# Tuning a minibinder against adhesion G protein-coupled receptor F5

The target is the Ig-like domain of human adhesion G protein-coupled receptor F5.

Target sequence: QAVTINESNFFVTPEIIFEGDTVSLVCEKEVLSSNVSWRYEEQQLEIQNSSRFSIYTALFNNMTSVSKLTIHNITPGDAGEYVCKLILDIFEYECKKKIDVM

Starting binder: MRVELENPEGNGIIQRALREIEENLERALSRRLSYLRKNASPEAVEEFLRIARRERRFFEEFRRRRQ

Predicted structure:
Amino acid sequence: QAVTINESNFFVTPEIIFEGDTVSLVCEKEVLSSNVSWRYEEQQLEIQNSSRFSIYTALFNNMTSVSKLTIHNITPGDAGEYVCKLILDIFEYECKKKIDVM
Amino acid sequence: MRVELENPEGNGIIQRALREIEENLERALSRRLSYLRKNASPEAVEEFLRIARRERRFFEEFRRRRQ
């Protein structure tokens, strides 16, 4: 029998993305861990902070980790697969989302 | 990069993050609506408005669950 002990949300806003938008990718998991990293298109480890990217991570209600990756002034070159990874001890939890830019 | 832990005054960090998402969403919707009003039929504008309302409702529910 499968035991579902974690709920997760991974969403992107706005749902329809045009060049120049500021885009938020939000990863939420019921895992008490502040060790959250972001990966883009097979780049190792978390995306480096730059003038166009920012990451906030917070623990919520002693049960949930929430991480937000913000992409400012998005371009078609930013399209692709984004992965949110939460690490607790030796366990890894991943959520993936592919985004398109019009 | 900055990582913040929730402070003892409750969920202020989360609420700030959600407010920033909402502000960015509204800016994106406003920009797209302006384009559509100039370049598309009234029917297309109305359909976009329906989609925008659905997205706002989804986000409002997301925020509500974290109060």

All structures and binding outcomes here come from computation, and none has been measured.

## 1. N24E

The first change, N24E in helix 1, is expected to hurt badly. The original asparagine rests against target T22, whereas the glutamate variant cannot be placed reliably on the target. A negative charge may be unwelcome so close to the target's D21. The starting design remains the baseline.

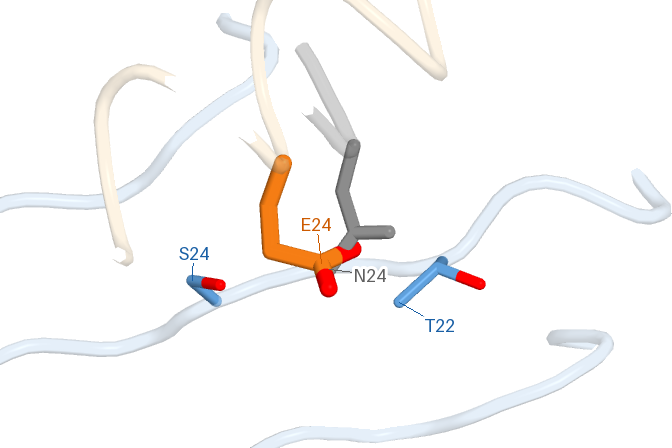
N24E beside target T22 and S24, with the old side chain gray, the new one orange and target residues blue. In every panel, a dashed line is a polar contact in that particular model; only those that persist from model to model count as bonds in the text.

## 2. I13G

I13G, also in helix 1, is expected to help and becomes the baseline. Isoleucine only grazes target A58, while glycine makes a backbone hydrogen bond to target Y56. Removing the side chain probably lets the helix settle closer. The binder shifts, giving up some contacts, including the backbone bond between its E4 and target T57.

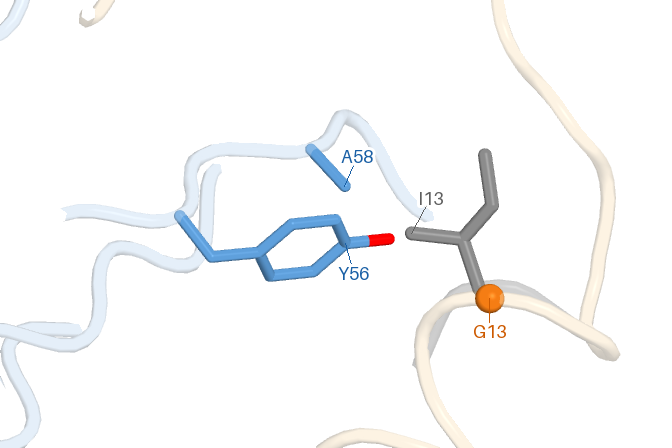
I13G with target Y56 and A58.

## 3. L25Q

This step tries L25Q, which is expected to hurt severely. Leucine in helix 1 lies against target P14. Glutamine instead hydrogen-bonds to target T13, the binder moves, and its A28 also leaves P14. New polar contacts seem a poor trade for nonpolar cover over the proline ring.

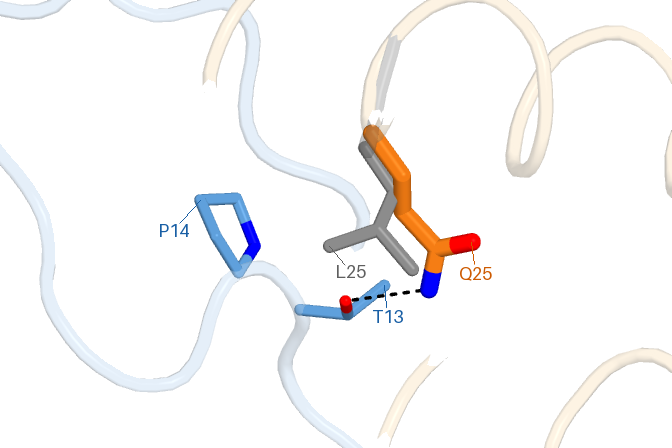
L25Q with target T13 and P14.

## 4. F58W

In helix 2, F58W is expected to hurt. Either ring sits against target F11, but with tryptophan the binder's nearby F62 loses touch with target E28. The larger ring may disturb the packing one turn along the helix.

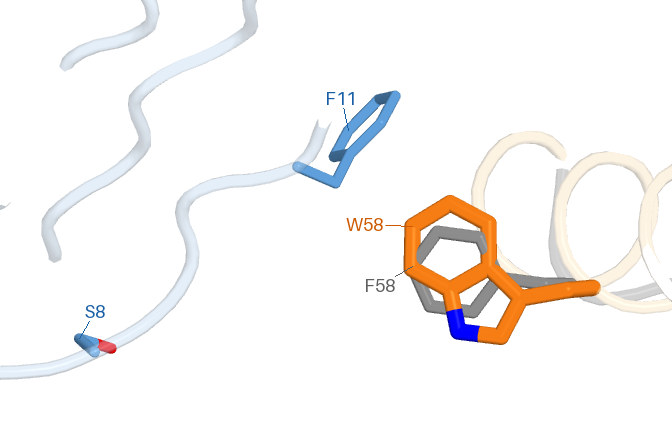
F58W beside target S8 and F11.

## 5. V3I

V3I is expected to make little difference and is not kept. Valine, in the binder's opening loop, only brushes target T57, and isoleucine finds no lasting partner. The position appears too peripheral for an extra carbon to matter.

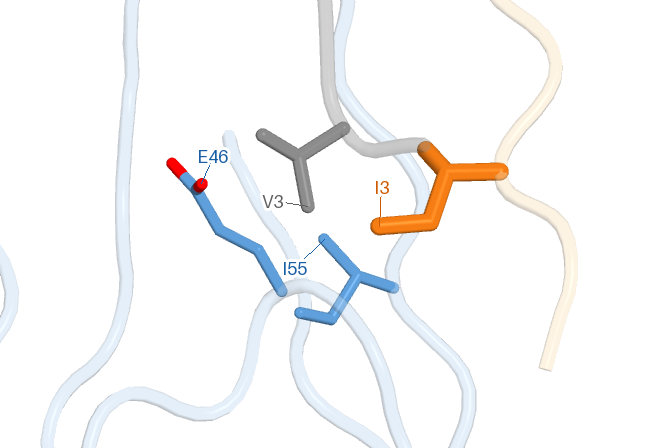
V3I near target E46 and I55, with the old binder overlaid on the new pose.

## 6. R32K

Although it preserves the charge, R32K is expected to hurt. Arginine in helix 1 leans on target F18. Lysine touches target I16, I17 and F18, hydrogen-bonds to the I16 backbone and forms a salt bridge with D21 as the binder shifts. These richer contacts do not explain the setback.

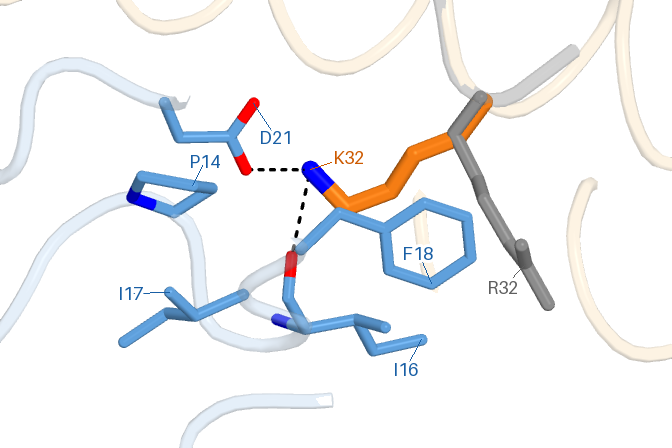
R32K among target P14, I16, I17, F18 and D21.

## 7. L25F

L25F is expected to hurt. Like leucine, phenylalanine meets target P14, but binder I21 loses target T13 and binder A28 loses P14. Despite new contacts elsewhere, the ring may be too bulky for helix 1 to sit well. It costs less than glutamine, consistent with a site that prefers a nonpolar side chain.

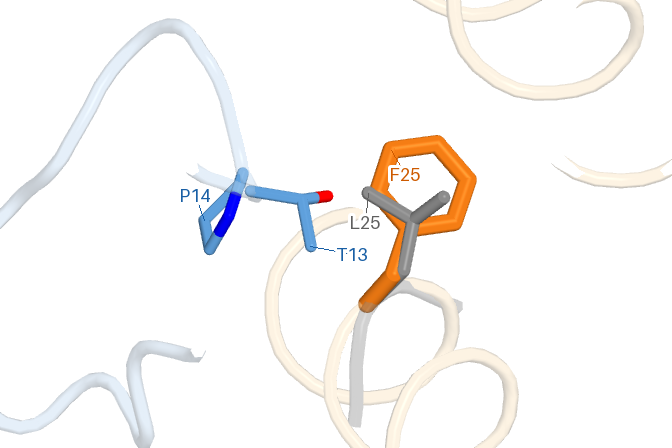
L25F with target T13 and P14.

## 8. R66F

Near the end of helix 2, R66F is expected to help, and it joins I13G in the baseline. Arginine forms a salt bridge with target E28 and touches target F60. Phenylalanine nestles against the target's F60 and V66, while binder R65 takes over the bridge to E28. The likely benefit is more hydrophobic packing with the charge pairing preserved.

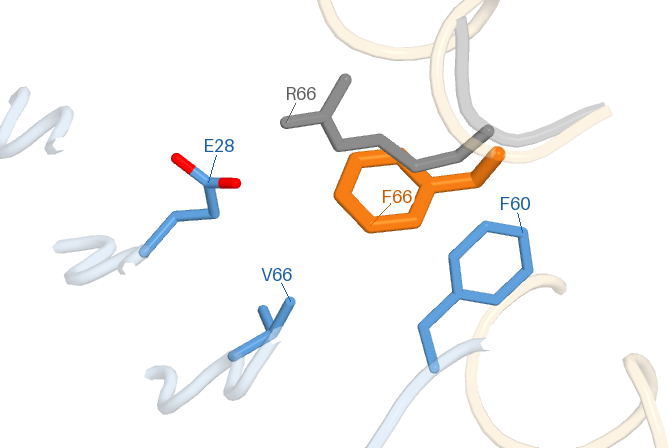
R66F with target E28, F60 and V66.

## 9. R54H

The helix 2 change R54H is expected to hurt. Arginine pairs with the negative charge of target E15, while histidine makes no consistent contact. Shorter and mostly neutral, it probably cannot stand in for that salt bridge.

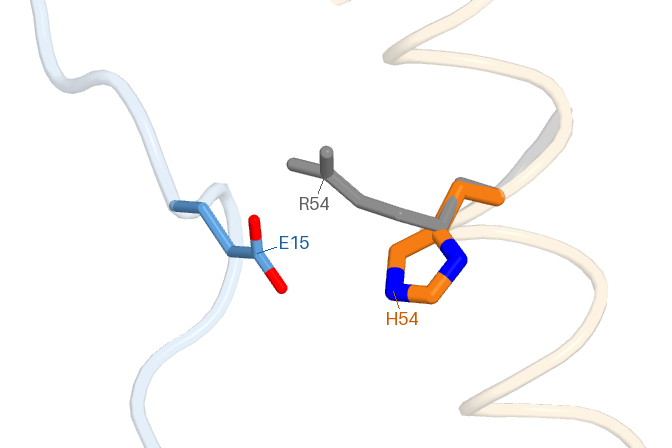
R54H beside target E15.

## 10. E55H

E55H is expected to hurt a great deal. This helix 2 glutamate fits against target P14 and E15 and hydrogen-bonds to the E15 backbone. Histidine removes the close approach of two negative charges, yet leaves the binder without a dependable predicted placement. The backbone bond may be worth more than the repulsion costs.

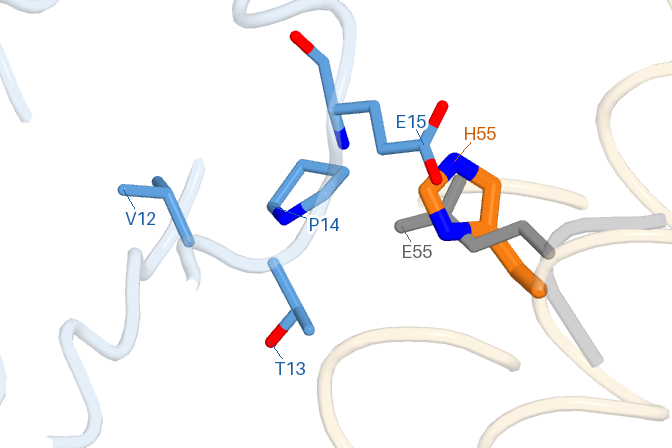
E55H overlaid on the baseline's pose, with target V12, T13, P14 and E15.

## 11. F66E

Back at binder position 66, F66E is expected to hurt sharply. Glutamate still touches target F60, but loses phenylalanine's contact with target V66 and brings a negative charge close to target E28. Poorer packing and repulsion probably both contribute.

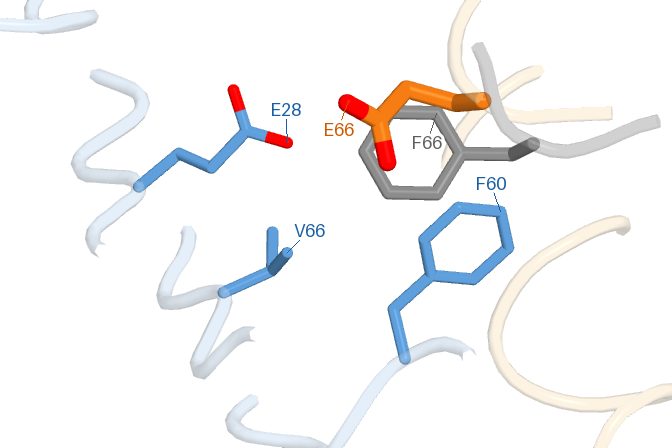
F66E with target E28, F60 and V66.

## 12. N24S

With N24S, predicted binding is essentially unchanged, and the baseline keeps asparagine. Serine contacts target T22 just as asparagine does. Taken with step 1, this suggests that the site accepts small, neutral polar groups but rejects a longer, acidic one.

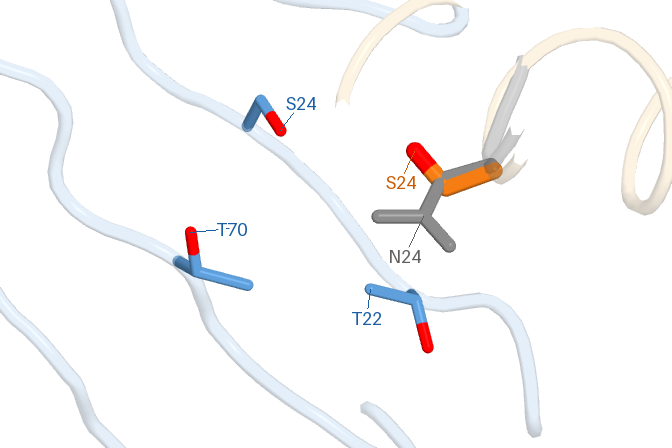
N24S near target T22, S24 and T70.

## 13. A28W

A28W, in helix 1, is expected to hurt. Alanine tucks against target P14 and D21, whereas tryptophan contacts P14 and I16 and hydrogen-bonds to the I16 backbone. The binder shifts, and its R31 loses contacts with target E19 and G20. Other hydrogen bonds appear, but alanine's small size may give the helix a better seat.

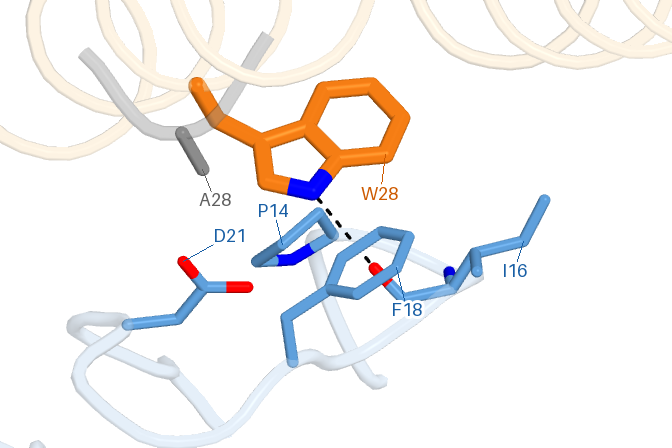
A28W among target P14, I16, F18 and D21.

## 14. F59Y

F59Y adds only a hydroxyl, yet is expected to hurt badly. In the baseline, this helix 2 phenylalanine touches target F11. Tyrosine holds no stable contact, and binder I21 and R31 lose target T13 and G20, respectively. Perhaps the hydroxyl fits poorly in nonpolar surroundings and unsettles both helices.

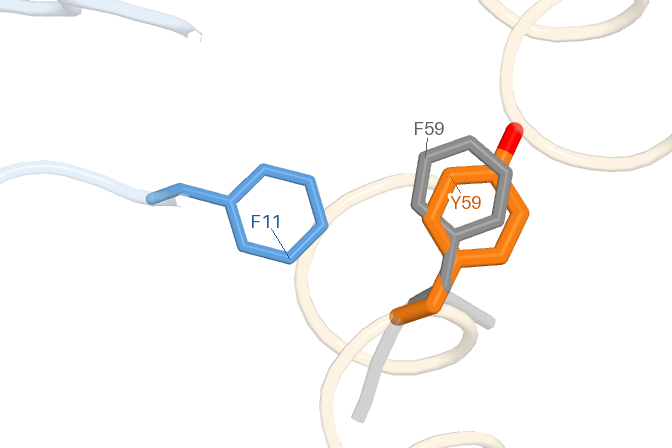
F59Y beside target F11.

## 15. E55A

Trimming the side chain with E55A is expected to hurt severely. Alanine cannot reproduce glutamate's hydrogen bond to the backbone of target E15, and no convincing bound arrangement emerges. Since even a small residue fares this poorly, histidine's trouble is unlikely to be bulk alone.

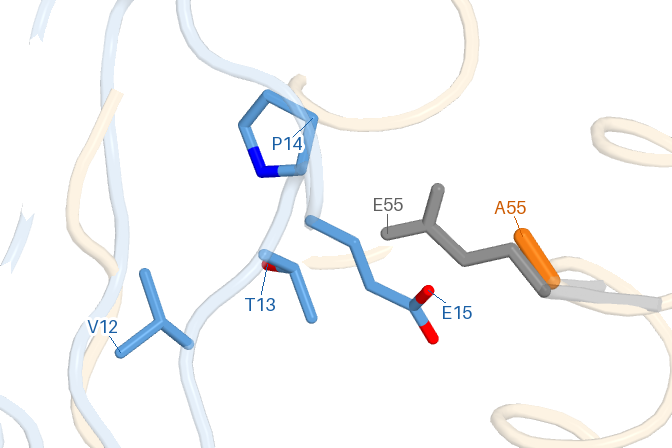
E55A overlaid on the baseline's pose, with target V12, T13, P14 and E15.

## 16. I51Y

I51Y is expected to help and is carried forward. Isoleucine at this helix 2 position has no regular partner on the target. Tyrosine lies along target E15 and I16 and hydrogen-bonds to the backbone of both. Its longer reach and hydroxyl apparently outweigh the loss of binder R54's salt bridge to E15 and binder I21's contact with target T13.

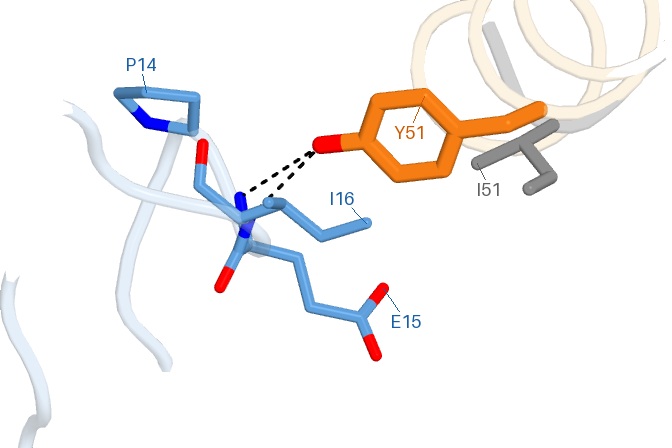
I51Y with target P14, E15 and I16.

## 17. E55Y

On the new baseline, E55Y is expected to hurt greatly. Glutamate here hydrogen-bonds to both target T13 and the E15 backbone, while the tyrosine variant has no trustworthy docked position. Histidine, alanine and tyrosine all fare alike, which points to a specific need for the carboxylate as a hydrogen-bond acceptor.

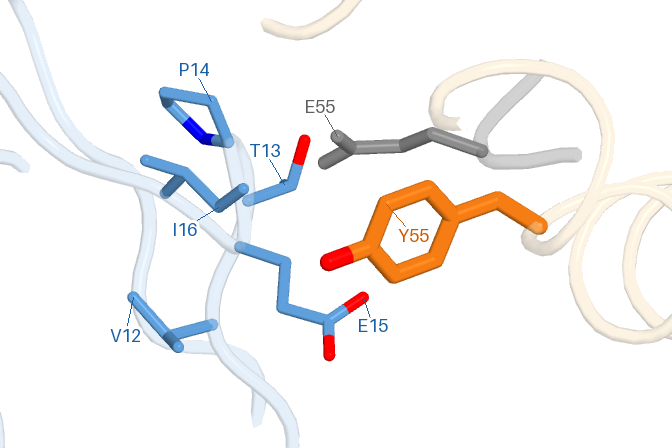
E55Y overlaid on the baseline's pose, with target V12 through I16.

## 18. F66W

Enlarging the ring with F66W is expected to hurt. Tryptophan keeps phenylalanine's contacts with target F60 and V66, but binder F62 loses target E28. The same loss accompanies F58W, suggesting that extra bulk on either side disturbs F62.

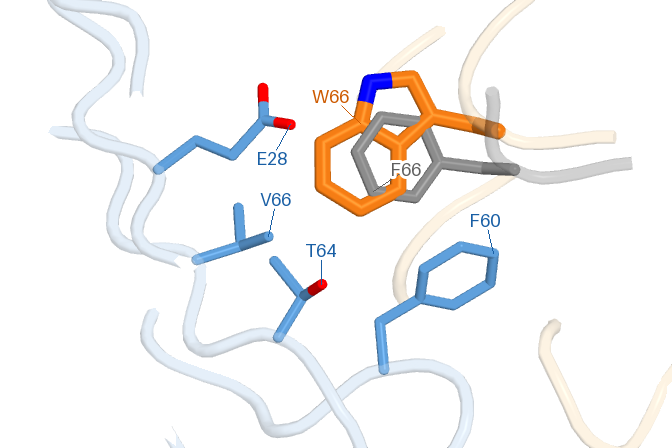
F66W among target E28, F60, T64 and V66.

## 19. I21P

I21P is expected to hurt badly. Proline retains isoleucine's contacts with target S24 and K68, but it lacks a backbone NH and probably distorts helix 1. More distant losses fit that reading: binder A28 leaves target P14, binder F58 leaves target F11, and binder Y51 drops its bond to the target's E15 backbone.

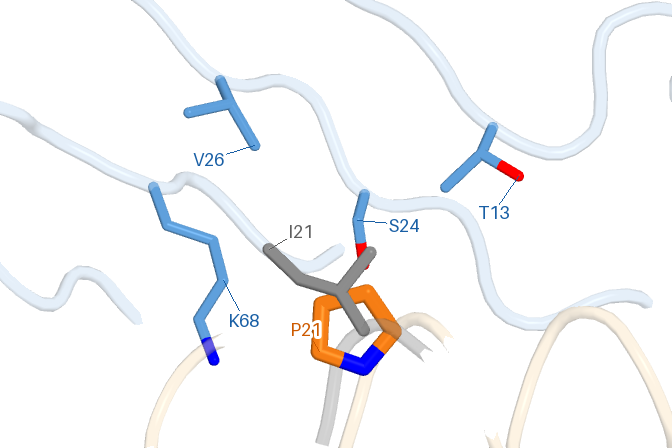
I21P with target T13, S24, V26 and K68.

## What this target wants

The best design carries I13G/I51Y/R66F. It is predicted to bind far better than the start, with a confidently modelled interface.

Final binder: MRVELENPEGNGGIQRALREIEENLERALSRRLSYLRKNASPEAVEEFLRYARRERRFFEEFRRRFQ

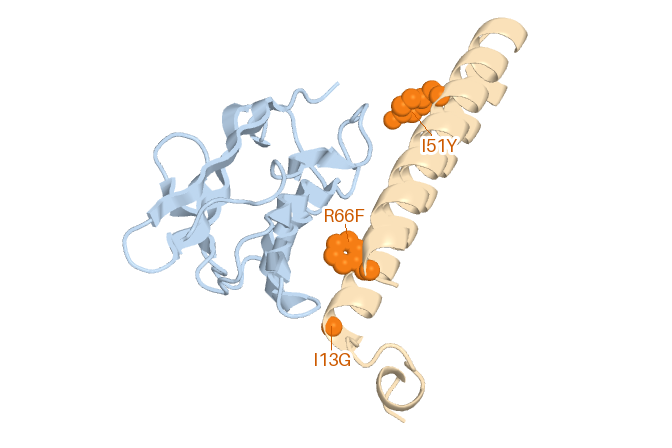
The final complex, with the target pale blue, the binder pale orange and side chains that differ from the start as orange spheres.

The predictions favor a binder that hydrogen-bonds to the target's T13 to I16 stretch, especially its backbone. Binder E55 tolerates none of the replacements tried, despite the like charge next to it, and Y51 adds further backbone bonds. Farther along helix 2, phenylalanines at 58, 59, 62 and 66 suit the hydrophobic surface around target F11, V26, F60 and V66, with binder R65 pairing with target E28.

On helix 1, the favored side chains are modest in size: glycine at 13 by target Y56, isoleucine at 21, asparagine or serine at 24, and leucine at 25 with alanine at 28 over target P14. Arginine is preferred to lysine at binder position 32, and to histidine at 54 in helix 2, though that comparison precedes Y51. Binder E20 and R31, never varied, form salt bridges with target K68 and D21.

The predictions disfavor glutamate at binder positions 24 and 66, added polar groups at 25 and 59, phenylalanine at 25, tryptophan at 28, 58 and 66, and proline at 21. A side chain that gains contacts of its own can still weaken predicted binding, so it is worth checking what its neighbors lose.